Engineer: The target is the DUF559 domain-containing protein from Hyphomicrobiales, and the binder is a nanobody.
Target sequence, numbered from the first residue shown: MPHSNITPKTRERARKLRTELTRAEAKMWNLLRDFRPRGARFRRETPIGPYIADFAWLSKKVVIEVDGDSHETVAGRAHDNVRDAWMKDQGYTVLRFDNSDLIDAEDHVFLEIEKAISTYLDDH
Starting nanobody, numbered straight through in the same way: QVQLQESGGGLVQPGGSLRLSCAASGSISSIDEIGWYRQPPGKQREWVATITKGGSLVYADSVKGRFAISRDNAKNTVYLQMNDLKPEDTAVYYCNAILGDDLSWGQGTQVTVSS

In silico complex, binder last:
């Protein structure tokens, strides 16, 4: 019979990639939480039309996506282009970060987000 | 927050039709986005159809040509016309609405397509 998931190394790699993306998404959520006292209202796993955004501030139309390595393929980039074009046509600003940015350069990610949403924040 | 209530579910034979309604509290003319989702038994909730902010109608591939979403602003109601129903369409159907920062869900209505 055909085997749907063939080797222990393949299974281990898939598990590791999922864990790293989950860790990156958790780091992003913690970063976004720091903006909540300043008026930000991000939600996780937010349905917007045919897509589920990783993070969205609905009233300000800001979407934040955390990408895994699959987005480096031609098919992955083509899908991201279609998704991003659709969201931008609906008036959304899409900010996209690699999971490695969250793991290795978290301060840079924070500054990029702050810059993008600064006009919406309550800086009291 | 917009309150949503689905109705119109039921038991239907394969090939049959049903029309679901999603009644909203208050005016739906100001709502940014309205959609239908479904949750099949033992599976995750999945997207079915959306009326976008610009008024476009978008459908999941699995329902294109069989389902039609529409809205009646005077009645504050959104509809899902489901034709040529199949057993795999069996699910609890939910509507949702986006208004500002609020994302509201209805309680759901059961659709069962008997084999």
């Amino acid at each position: 019979m055909p085997h749907s998931n063939i080797t222990p190394k393949t299974r281990e790699r898939a598990r590791k990639l999922r864990t790293e993306l989950t860790r990156a998404e958790a780091k992003m959520w913690n970063l976004l939480r720091d903006f909540r006292p300043r008026g930000a209202r991000f939600r996780r796993e937010t349905p917007i039309g045919p897509y589920i955004a990783d993070f969205a501030w609905l009233s300000k139309k800001v979407v934040i996506e955390v990408d895994g390595d699959s987005h480096e393929t031609v098919a992955g980039r083509a899908h991201d282009n279609v998704r991003d074009a659709w969201m931008k046509d609906q008036g959304y600003t899409v900010l996209r970060f690699d999971n490695s940015d969250l793991i290795d350069a978290e301060d840079h990610v924070f500054l990029e987000i702050e810059k993008a949403i600064s006009t919406y924040l309550d800086d009291h | 927050q917009v309150q949503l209530q689905e109705s119109g579910g039921g038991l239907v034979q394969p090939g049959g039709s049903l029309r679901l309604s999603c009644a909203a509290s208050g005016s739906i003319s100001s709502i940014d986005e309205i959609g239908w989702y479904r949750q099949p038994p033992g599976k995750q909730r999945e997207w079915v159809a959306t009326i976008t902010k610009g008024g476009s109608l978008v459908y999941a591939d699995s329902v294109k040509g069989r389902f039609a979403i529409s809205r009646d602003n005077a009645k504050n109601t959104v509809y899902l016309q489901m034709n040529d129903l199949k057993p795999e369409d069996t699910a609890v159907y939910y509507c949702n609405a986006i208004l500002g920062d609020d994302l509201s869900w209805g309680q759901g209505t059961q659709v069962t397509v008997s084999s």

Analyst: Everything we say about structure or binding is computed; nothing here has been measured in an assay.

Engineer: The first candidate is K53S/D101E/L103W. One replacement is in CDR2 and two are in CDR3. What happens?

Analyst: Predicted affinity decreases sharply, so the starting design remains the running best. There, the binder's D101 lies against target R41 and S59, and its side chain hydrogen-bonds to both the backbone and the side chain of S59. L103 rests on target P47, and K53 touches target K61. The candidate's modelled pose is too uncertain to show what replaces these contacts. E101 keeps the negative charge but is longer, and W103 is much bulkier than leucine, so a poor fit in CDR3 is a plausible cause. The three changes can't be separated.

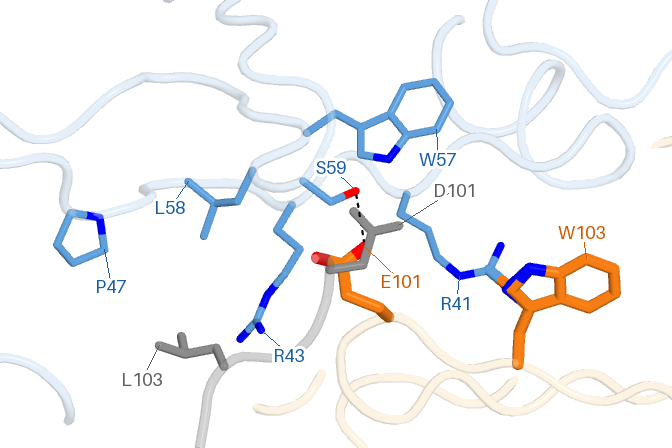
D101E and L103W beside target residues R41, P47, L58 and S59, with the old side chains in gray, the new ones in orange and the target in blue. These views use one predicted model apiece and draw its polar contacts as dashes; the text follows the consensus of the predictions, so the two can differ.

Engineer: Next is G100E/D101T, two neighbours in CDR3. G100 has no side chain, and D101 is the residue that bonds to S59.

Analyst: This one comes out far behind in the prediction, and the starting design is kept. G100 makes only slight contact with target L58 and S59, while D101 holds R41 and S59. T101 is still polar but has no charge to offer R41, which probably costs something. E100 also puts a charged side chain where there was none. No dependable new contacts can be read from the model.

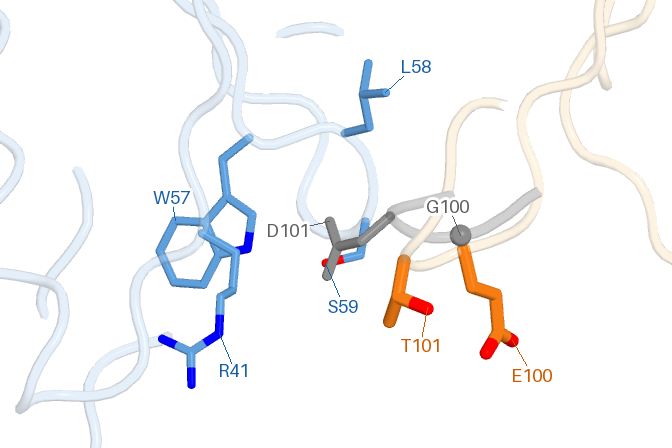
G100E and D101T beside target residues R41, W57, L58 and S59.

Engineer: Now I98T/G100N/D101P, all in CDR3. I98 is the hydrophobic residue that sits on target L58.

Analyst: Predicted binding is greatly reduced, and the running best doesn't change. I98 gives L58 a greasy partner, and threonine is smaller and more polar. Proline at 101 can neither carry a charge nor hydrogen-bond through its side chain, so the link to S59 would be expected to go. That is probably a large part of the loss, though the candidate's own contacts are unresolved and N100 changes at the same time.

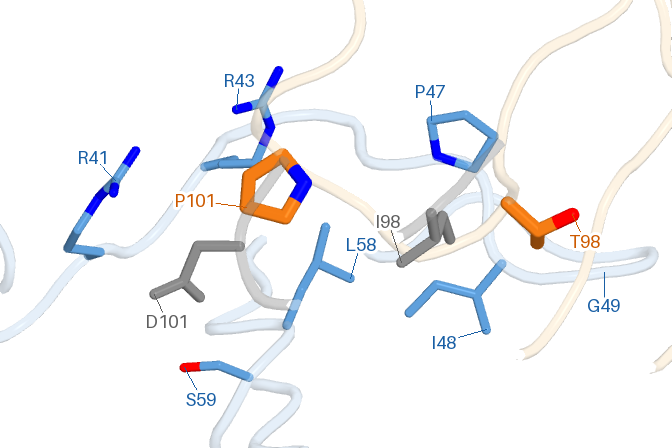
I98T and D101P, laid onto the running best's pose, beside target residues R41, I48, L58 and S59.

Engineer: The fourth candidate is E33W/L103T. E33 is in CDR1, near target I48, G49 and W86. Could a tryptophan use that surface better than a glutamate?

Analyst: The candidate scores below the running best, by a plain margin rather than a large one, so E33 and L103 stay. E33 makes only light contact with those three target residues, so it has little to lose. L103, however, covers P47, and threonine is a smaller, more polar cover. That may explain the drop, but W33 could also be too large for its place. The model doesn't settle where either new side chain goes.

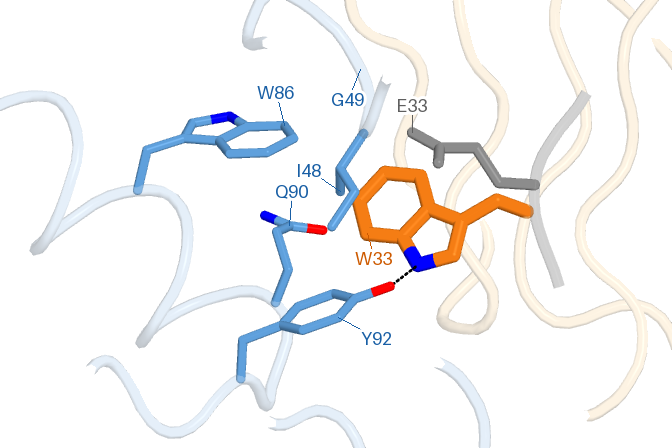
E33W beside target residues I48, G49, W86, Q90 and Y92.

Engineer: N96Y/D101P puts an aromatic ring at the start of CDR3 and brings proline back at 101.

Analyst: It is predicted to diminish binding strongly, and neither replacement is carried forward. N96 only grazes target P47 in the running best, so the more obvious loss is at 101, where proline again has no side-chain group to bond to S59 or charge to set beside R41. Whether Y96 helps or hurts can't be told, because the new arrangement isn't modelled reliably.

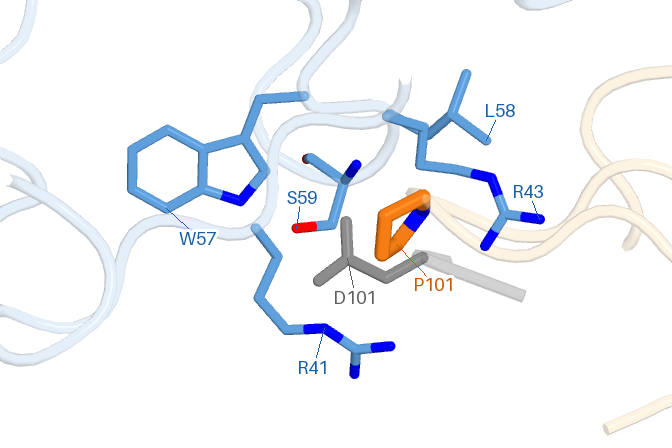
D101P, laid onto the running best's pose, beside target residues R41, W57, L58 and S59.

Engineer: What about E33D/K53R/D101G? The first two keep their charge, while the third removes a side chain altogether.

Analyst: Predicted affinity falls a long way, and the starting design still leads. Glycine at 101 has no side chain to meet R41 or bond to S59, which is the likeliest reason. E33D and K53R are milder changes at positions that touch I48, G49 and W86 lightly and K61 more firmly. This candidate doesn't tell us their separate effects, and its pose is not clear enough to help.

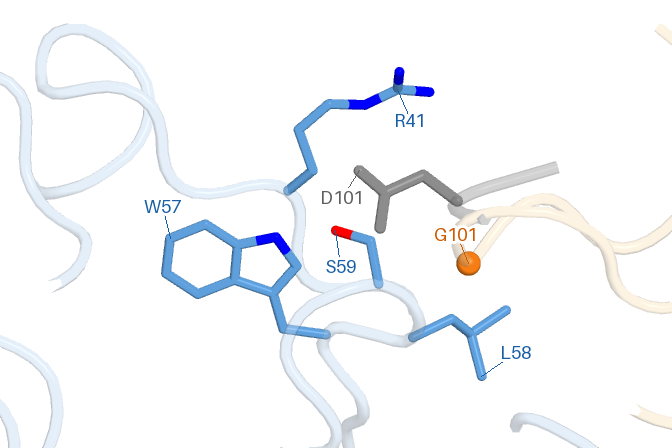
D101G, laid onto the running best's pose, beside target residues R41, W57, L58 and S59.

Engineer: T52Y/G100N leaves D101 alone. T52 is in CDR2, close to target W86 and Q90, so might a tyrosine find more to hold there?

Analyst: The prediction puts it far behind, and T52 and G100 are retained. Both residues touch the target only lightly, T52 at W86 and Q90 and G100 at L58 and S59, so lost contacts don't account for so large a drop. Both new side chains are bigger than the old ones, and crowding is a reasonable guess. No firm contact can be assigned to Y52.

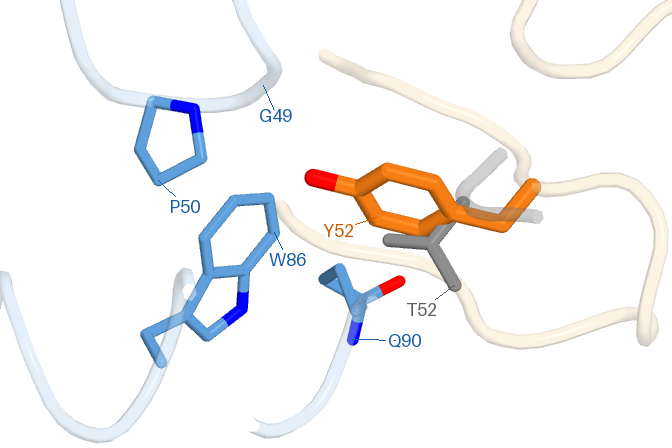
T52Y, laid onto the running best's pose, beside target residues G49, P50, W86 and Q90.

Engineer: In K53E/G100S/D101Y, K53 turns from positive to negative beside target K61. Two lysines facing each other look like a poor charge match.

Analyst: Even so, predicted binding is much reduced, and the running best stands. E53 would have the opposite charge to K61, but no such pairing can be confirmed in the model. Meanwhile D101 gives way to a large, uncharged tyrosine, which can't offer R41 a negative charge. That could outweigh any gain at 53, and since the two come together, K53E itself remains unjudged.

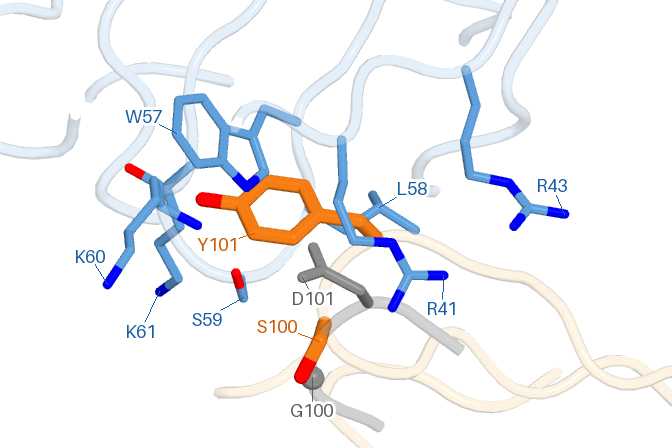
G100S and D101Y, laid onto the running best's pose, beside target residues R41, L58, S59, K60 and K61.

Engineer: T52R/D101T puts a long, positive side chain in CDR2 and threonine once more at 101.

Analyst: The candidate scores well below the running best, so both original residues remain. T52 had only a slight hold on W86 and Q90. D101 had much more at stake, and threonine lacks the acid's charge near R41. The added positive charge at 52 may not help either, but the unresolved pose gives no evidence on that.

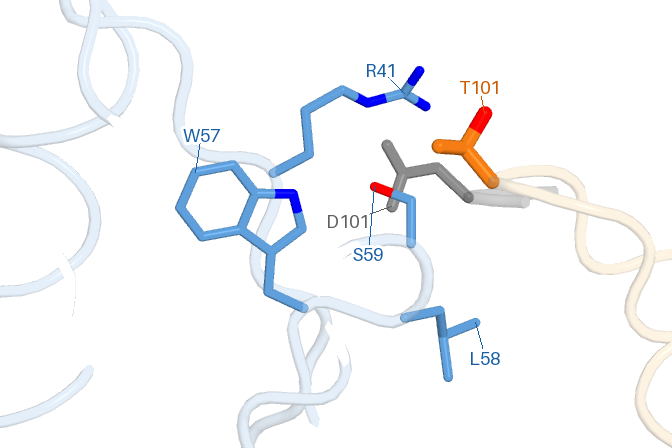
D101T, laid onto the running best's pose, beside target residues R41, W57, L58 and S59.

Engineer: With G100D/D101N/L103R, the acid in effect moves one place along CDR3, and an arginine takes over from the leucine on P47.

Analyst: Predicted affinity decreases by a large margin, and the starting design is kept. Asparagine is close to aspartate in size but neutral, so it can't answer R41's charge. R103 swaps a greasy side chain for a charged one against P47, a less natural partner for a proline. An acid at 100 evidently doesn't make up for these changes, though how the loop settles isn't clear.

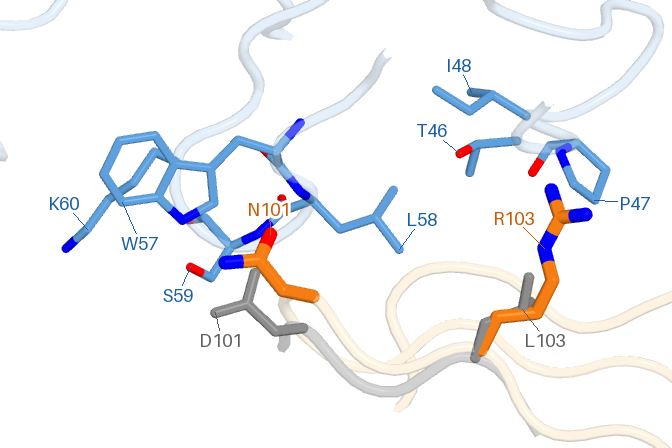
D101N and L103R, laid onto the running best's pose, beside target residues P47, I48, L58 and S59.

Engineer: K53Q/I98W/G100F keeps D101 and adds two large aromatics to CDR3. Target L58 is hydrophobic, so does it welcome them?

Analyst: Not in the prediction, where the candidate comes out far behind and nothing is carried forward. I98 already covers L58, and G100 sits close to L58 and S59 with no side chain of its own. Two much larger side chains probably crowd that space. K53Q also removes a charge near K61, and its share is unknown. The new contacts can't be read with any confidence.

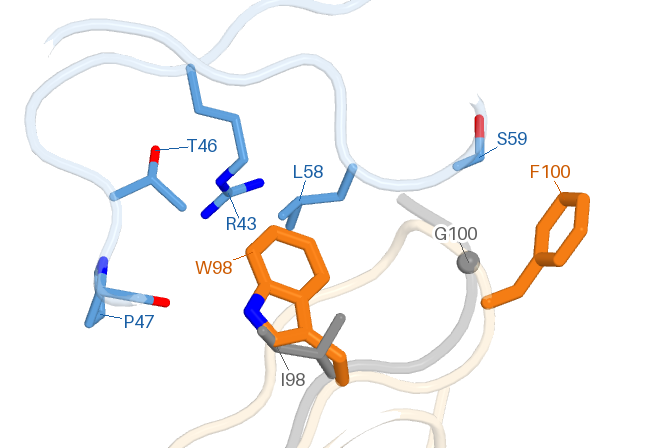
I98W and G100F, laid onto the running best's pose, beside target residues R43, P47, L58 and S59.

Engineer: K53R/L57I/L103I is gentler: one positive residue for another, and two leucines for isoleucines.

Analyst: Gentle or not, it is predicted to weaken binding greatly, and the running best is unchanged. L57, in CDR2, has no steady contact with the target, and K53R keeps its charge. L103I stays hydrophobic but alters the shape that meets P47. Perhaps that shape matters, yet the contacts don't really explain a loss of this size.

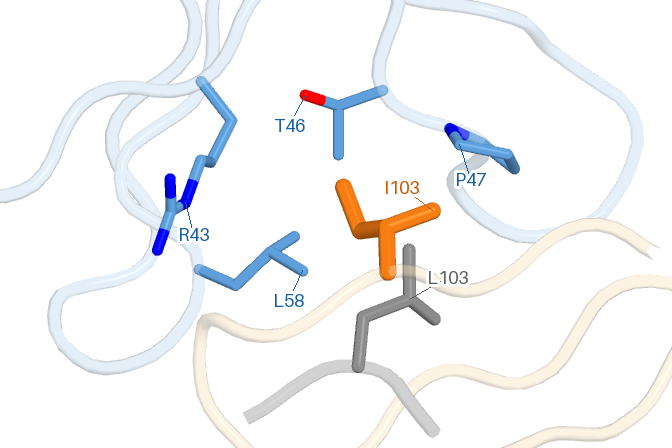
L103I beside target residues R43, T46, P47 and L58.

Engineer: I28V/E33N is confined to CDR1. One side chain gets slightly smaller, and the other loses its charge.

Analyst: Predicted binding is again much reduced, and I28 and E33 stay. I28 has no steady target contact, and E33 only brushes I48, G49 and W86, so the contacts don't account for the result. All one can add is that N33 is still polar beside a largely hydrophobic patch, so it brings no obvious advantage.

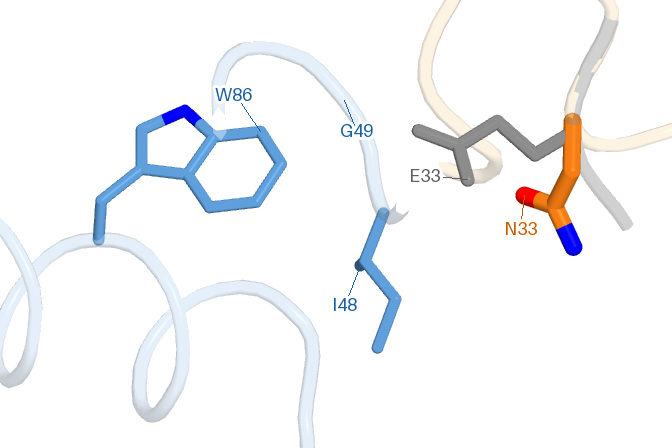
E33N, laid onto the running best's pose, beside target residues I48, G49 and W86.

Engineer: K53Y/G100D changes one residue in CDR2 and one in CDR3. Does tyrosine serve better than lysine next to target K61?

Analyst: The candidate scores far below the running best, which therefore stays. Y53 removes the like charge facing K61, but no dependable contact takes its place in the model. D100 adds a charged side chain close to L58 and S59, where glycine had taken up almost no room. That may be the costlier change, though the pair can't be split.

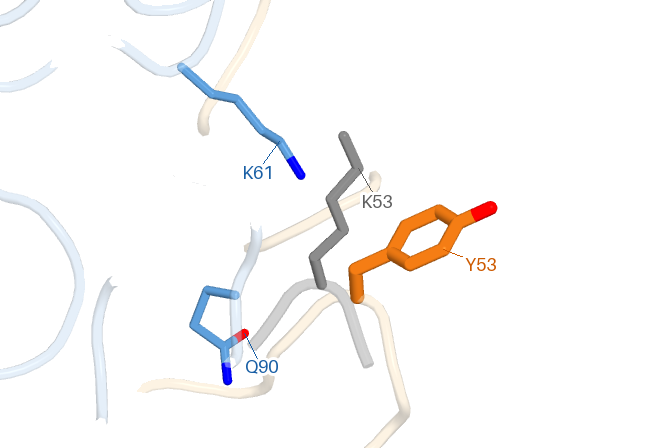
K53Y, laid onto the running best's pose, beside target residues K61 and Q90.

Engineer: D101N/L103I pairs two close substitutes, both in CDR3.

Analyst: It comes out behind in the prediction, plainly but not drastically, and D101 and L103 are kept. Asparagine is polar and about the size of aspartate but lacks its charge, which fits a weaker match to R41. Isoleucine remains a greasy partner for P47. Such close resemblance may be why the loss is smaller than in many other candidates, but the uncertain pose can't confirm that.

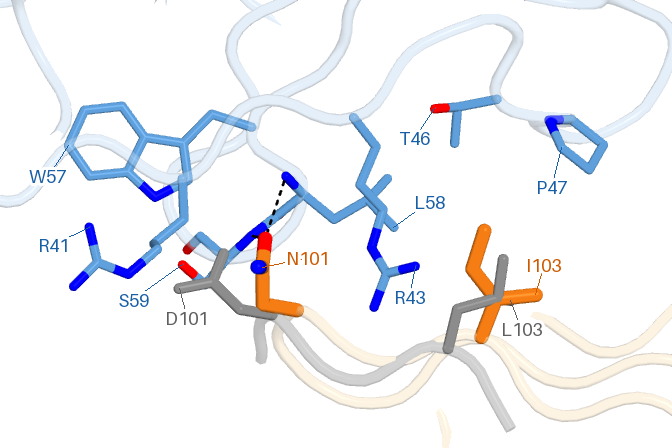
D101N and L103I beside target residues R41, P47, L58 and S59.

Engineer: I28V/E33R returns to CDR1, this time reversing the charge at 33.

Analyst: Predicted affinity drops heavily, and the starting design holds its place. R33 would put a long, positive side chain near I48, G49 and W86, a mostly hydrophobic setting with K61 not far off. Charge and size both look unhelpful there. I28V is present too, however, and the model gives no clear view of the new contacts.

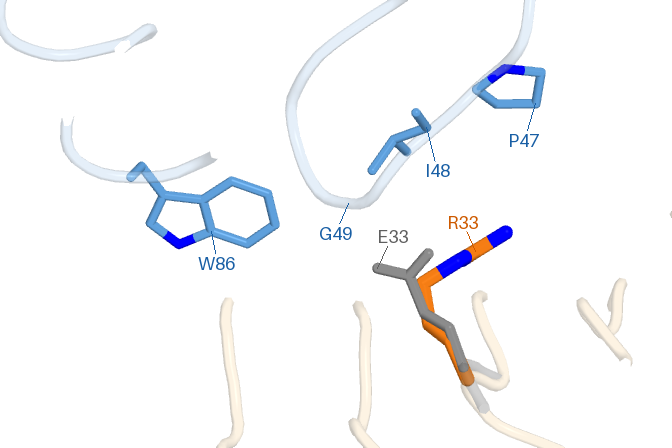
E33R, laid onto the running best's pose, beside target residues P47, I48, G49 and W86.

Engineer: T50M/K53F/D101R makes two CDR2 residues more hydrophobic and reverses the charge at 101.

Analyst: The prediction shows a large loss, and none of the three is adopted. The clearest problem is R101: a positive side chain now faces target R41, where an acid had been. T50 also rests on target G49, and methionine is larger. K53F offers K61 no charge partner. The separate costs are unknown, but like charges at 101 are the simplest explanation.

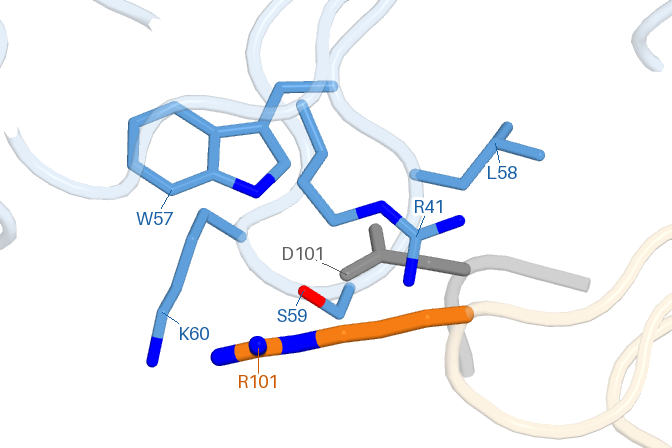
D101R, laid onto the running best's pose, beside target residues R41, W57, L58, S59 and K60.

Engineer: E33D/K53R/V58F repeats two earlier replacements, this time with D101 intact. V58, at the end of CDR2, has no steady target contact. Does phenylalanine change that?

Analyst: Predicted binding is improved, by a plain margin, and all three replacements go into the running best. F58 now lies against target D89 and Q90, and D33 forms a salt bridge with K61. W47 also gains contact with W86. There are costs: R53 loses the steady contact K53 had with K61, and Y37 no longer rests on P47. The new reach of F58 probably helps, but the three arrive together, so none can claim the gain alone.

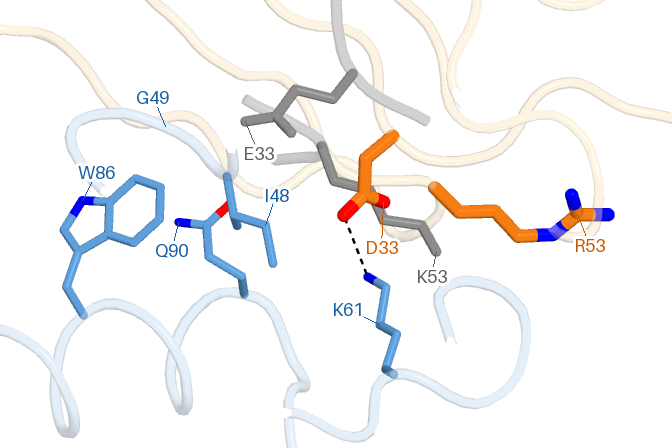
E33D and K53R beside target residues I48, G49, K61, W86 and Q90.

Engineer: From that new running best, D33L/R53K gives up the acid in CDR1 and restores the original lysine in CDR2. The salt bridge to K61 would have to go.

Analyst: It does go, yet the candidate comes out far ahead in the prediction, and both replacements are carried forward. L33 touches I48, G49, W86 and Y92 lightly, and a greasy side chain suits that mostly hydrophobic patch better than a charged one. Around it, Y37 is back on P47, F58 reaches W86 and I98 adds I48, while W47 lets go of W86. Position 53 has no steady contact before or after, so L33 looks the likelier source of the gain, though the two weren't separated.

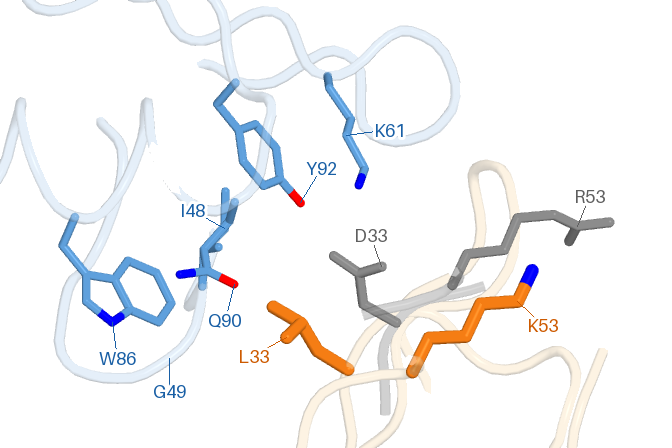
D33L and R53K beside target residues I48, G49, K61, W86, Q90 and Y92.

Engineer: Which design is best overall, and how does it differ from the start?

Analyst: The best is this latest one, predicted to bind far more strongly than the starting design. With K53 restored, it differs at just two positions, E33L and V58F.
Final nanobody: QVQLQESGGGLVQPGGSLRLSCAASGSISSIDLIGWYRQPPGKQREWVATITKGGSLFYADSVKGRFAISRDNAKNTVYLQMNDLKPEDTAVYYCNAILGDDLSWGQGTQVTVSS

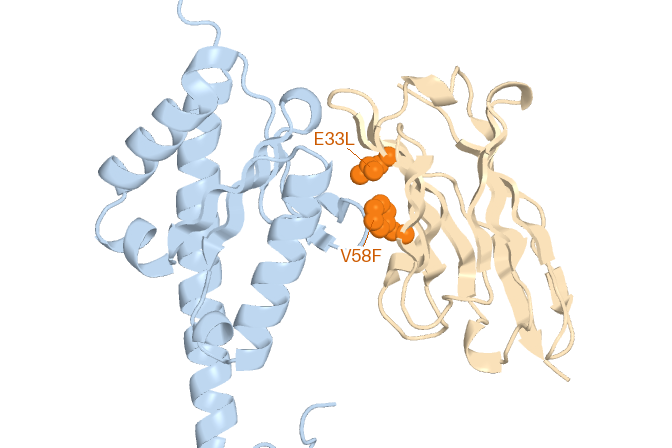
The whole final complex, with the target in pale blue, the binder in pale orange and the side chains that differ from the start as orange spheres.

Engineer: What does this target want from a binder, then?

Analyst: The predictions favor a mostly hydrophobic face with one well-placed acid. On the binder, Y37, L103 and W105 cover target P47, and Y37 also hydrogen-bonds to the backbone of G49. W47 rests on G49 and P50. These three framework aromatics were never varied, so keeping them is prudent rather than proven.

At 101, the predictions favor aspartate, beside R41 and bonded to S59. Every candidate that replaced it, whether with a longer acid or a neutral, positive or missing side chain, fell behind, though always alongside another change. At 100, glycine is the safe choice: its backbone bonds to the backbone of S59 in the final design, and every larger residue tried came with a large loss, again in company.

Position 98 favors a mid-sized greasy residue. Isoleucine meets I48 and L58, while the candidates with threonine or tryptophan lost. Leucine is favored at 103, since tryptophan, threonine, arginine and isoleucine all appeared in losing combinations.

At 33, leucine is the best choice seen. Aspartate appeared in both a losing and a winning candidate, and tryptophan, asparagine and arginine only in losing ones, so being hydrophobic isn't enough if size also matters. At 58, phenylalanine is favored for its contact with W86, though it was never tested alone.

Position 53 teaches caution. Arginine there appeared in both losing and winning candidates, and the final lysine has no steady contact, so it is a poor place to look for affinity. Above all, the predictions advise against disturbing D101 and its neighbours, and favor adding greasy contacts around I48 and W86.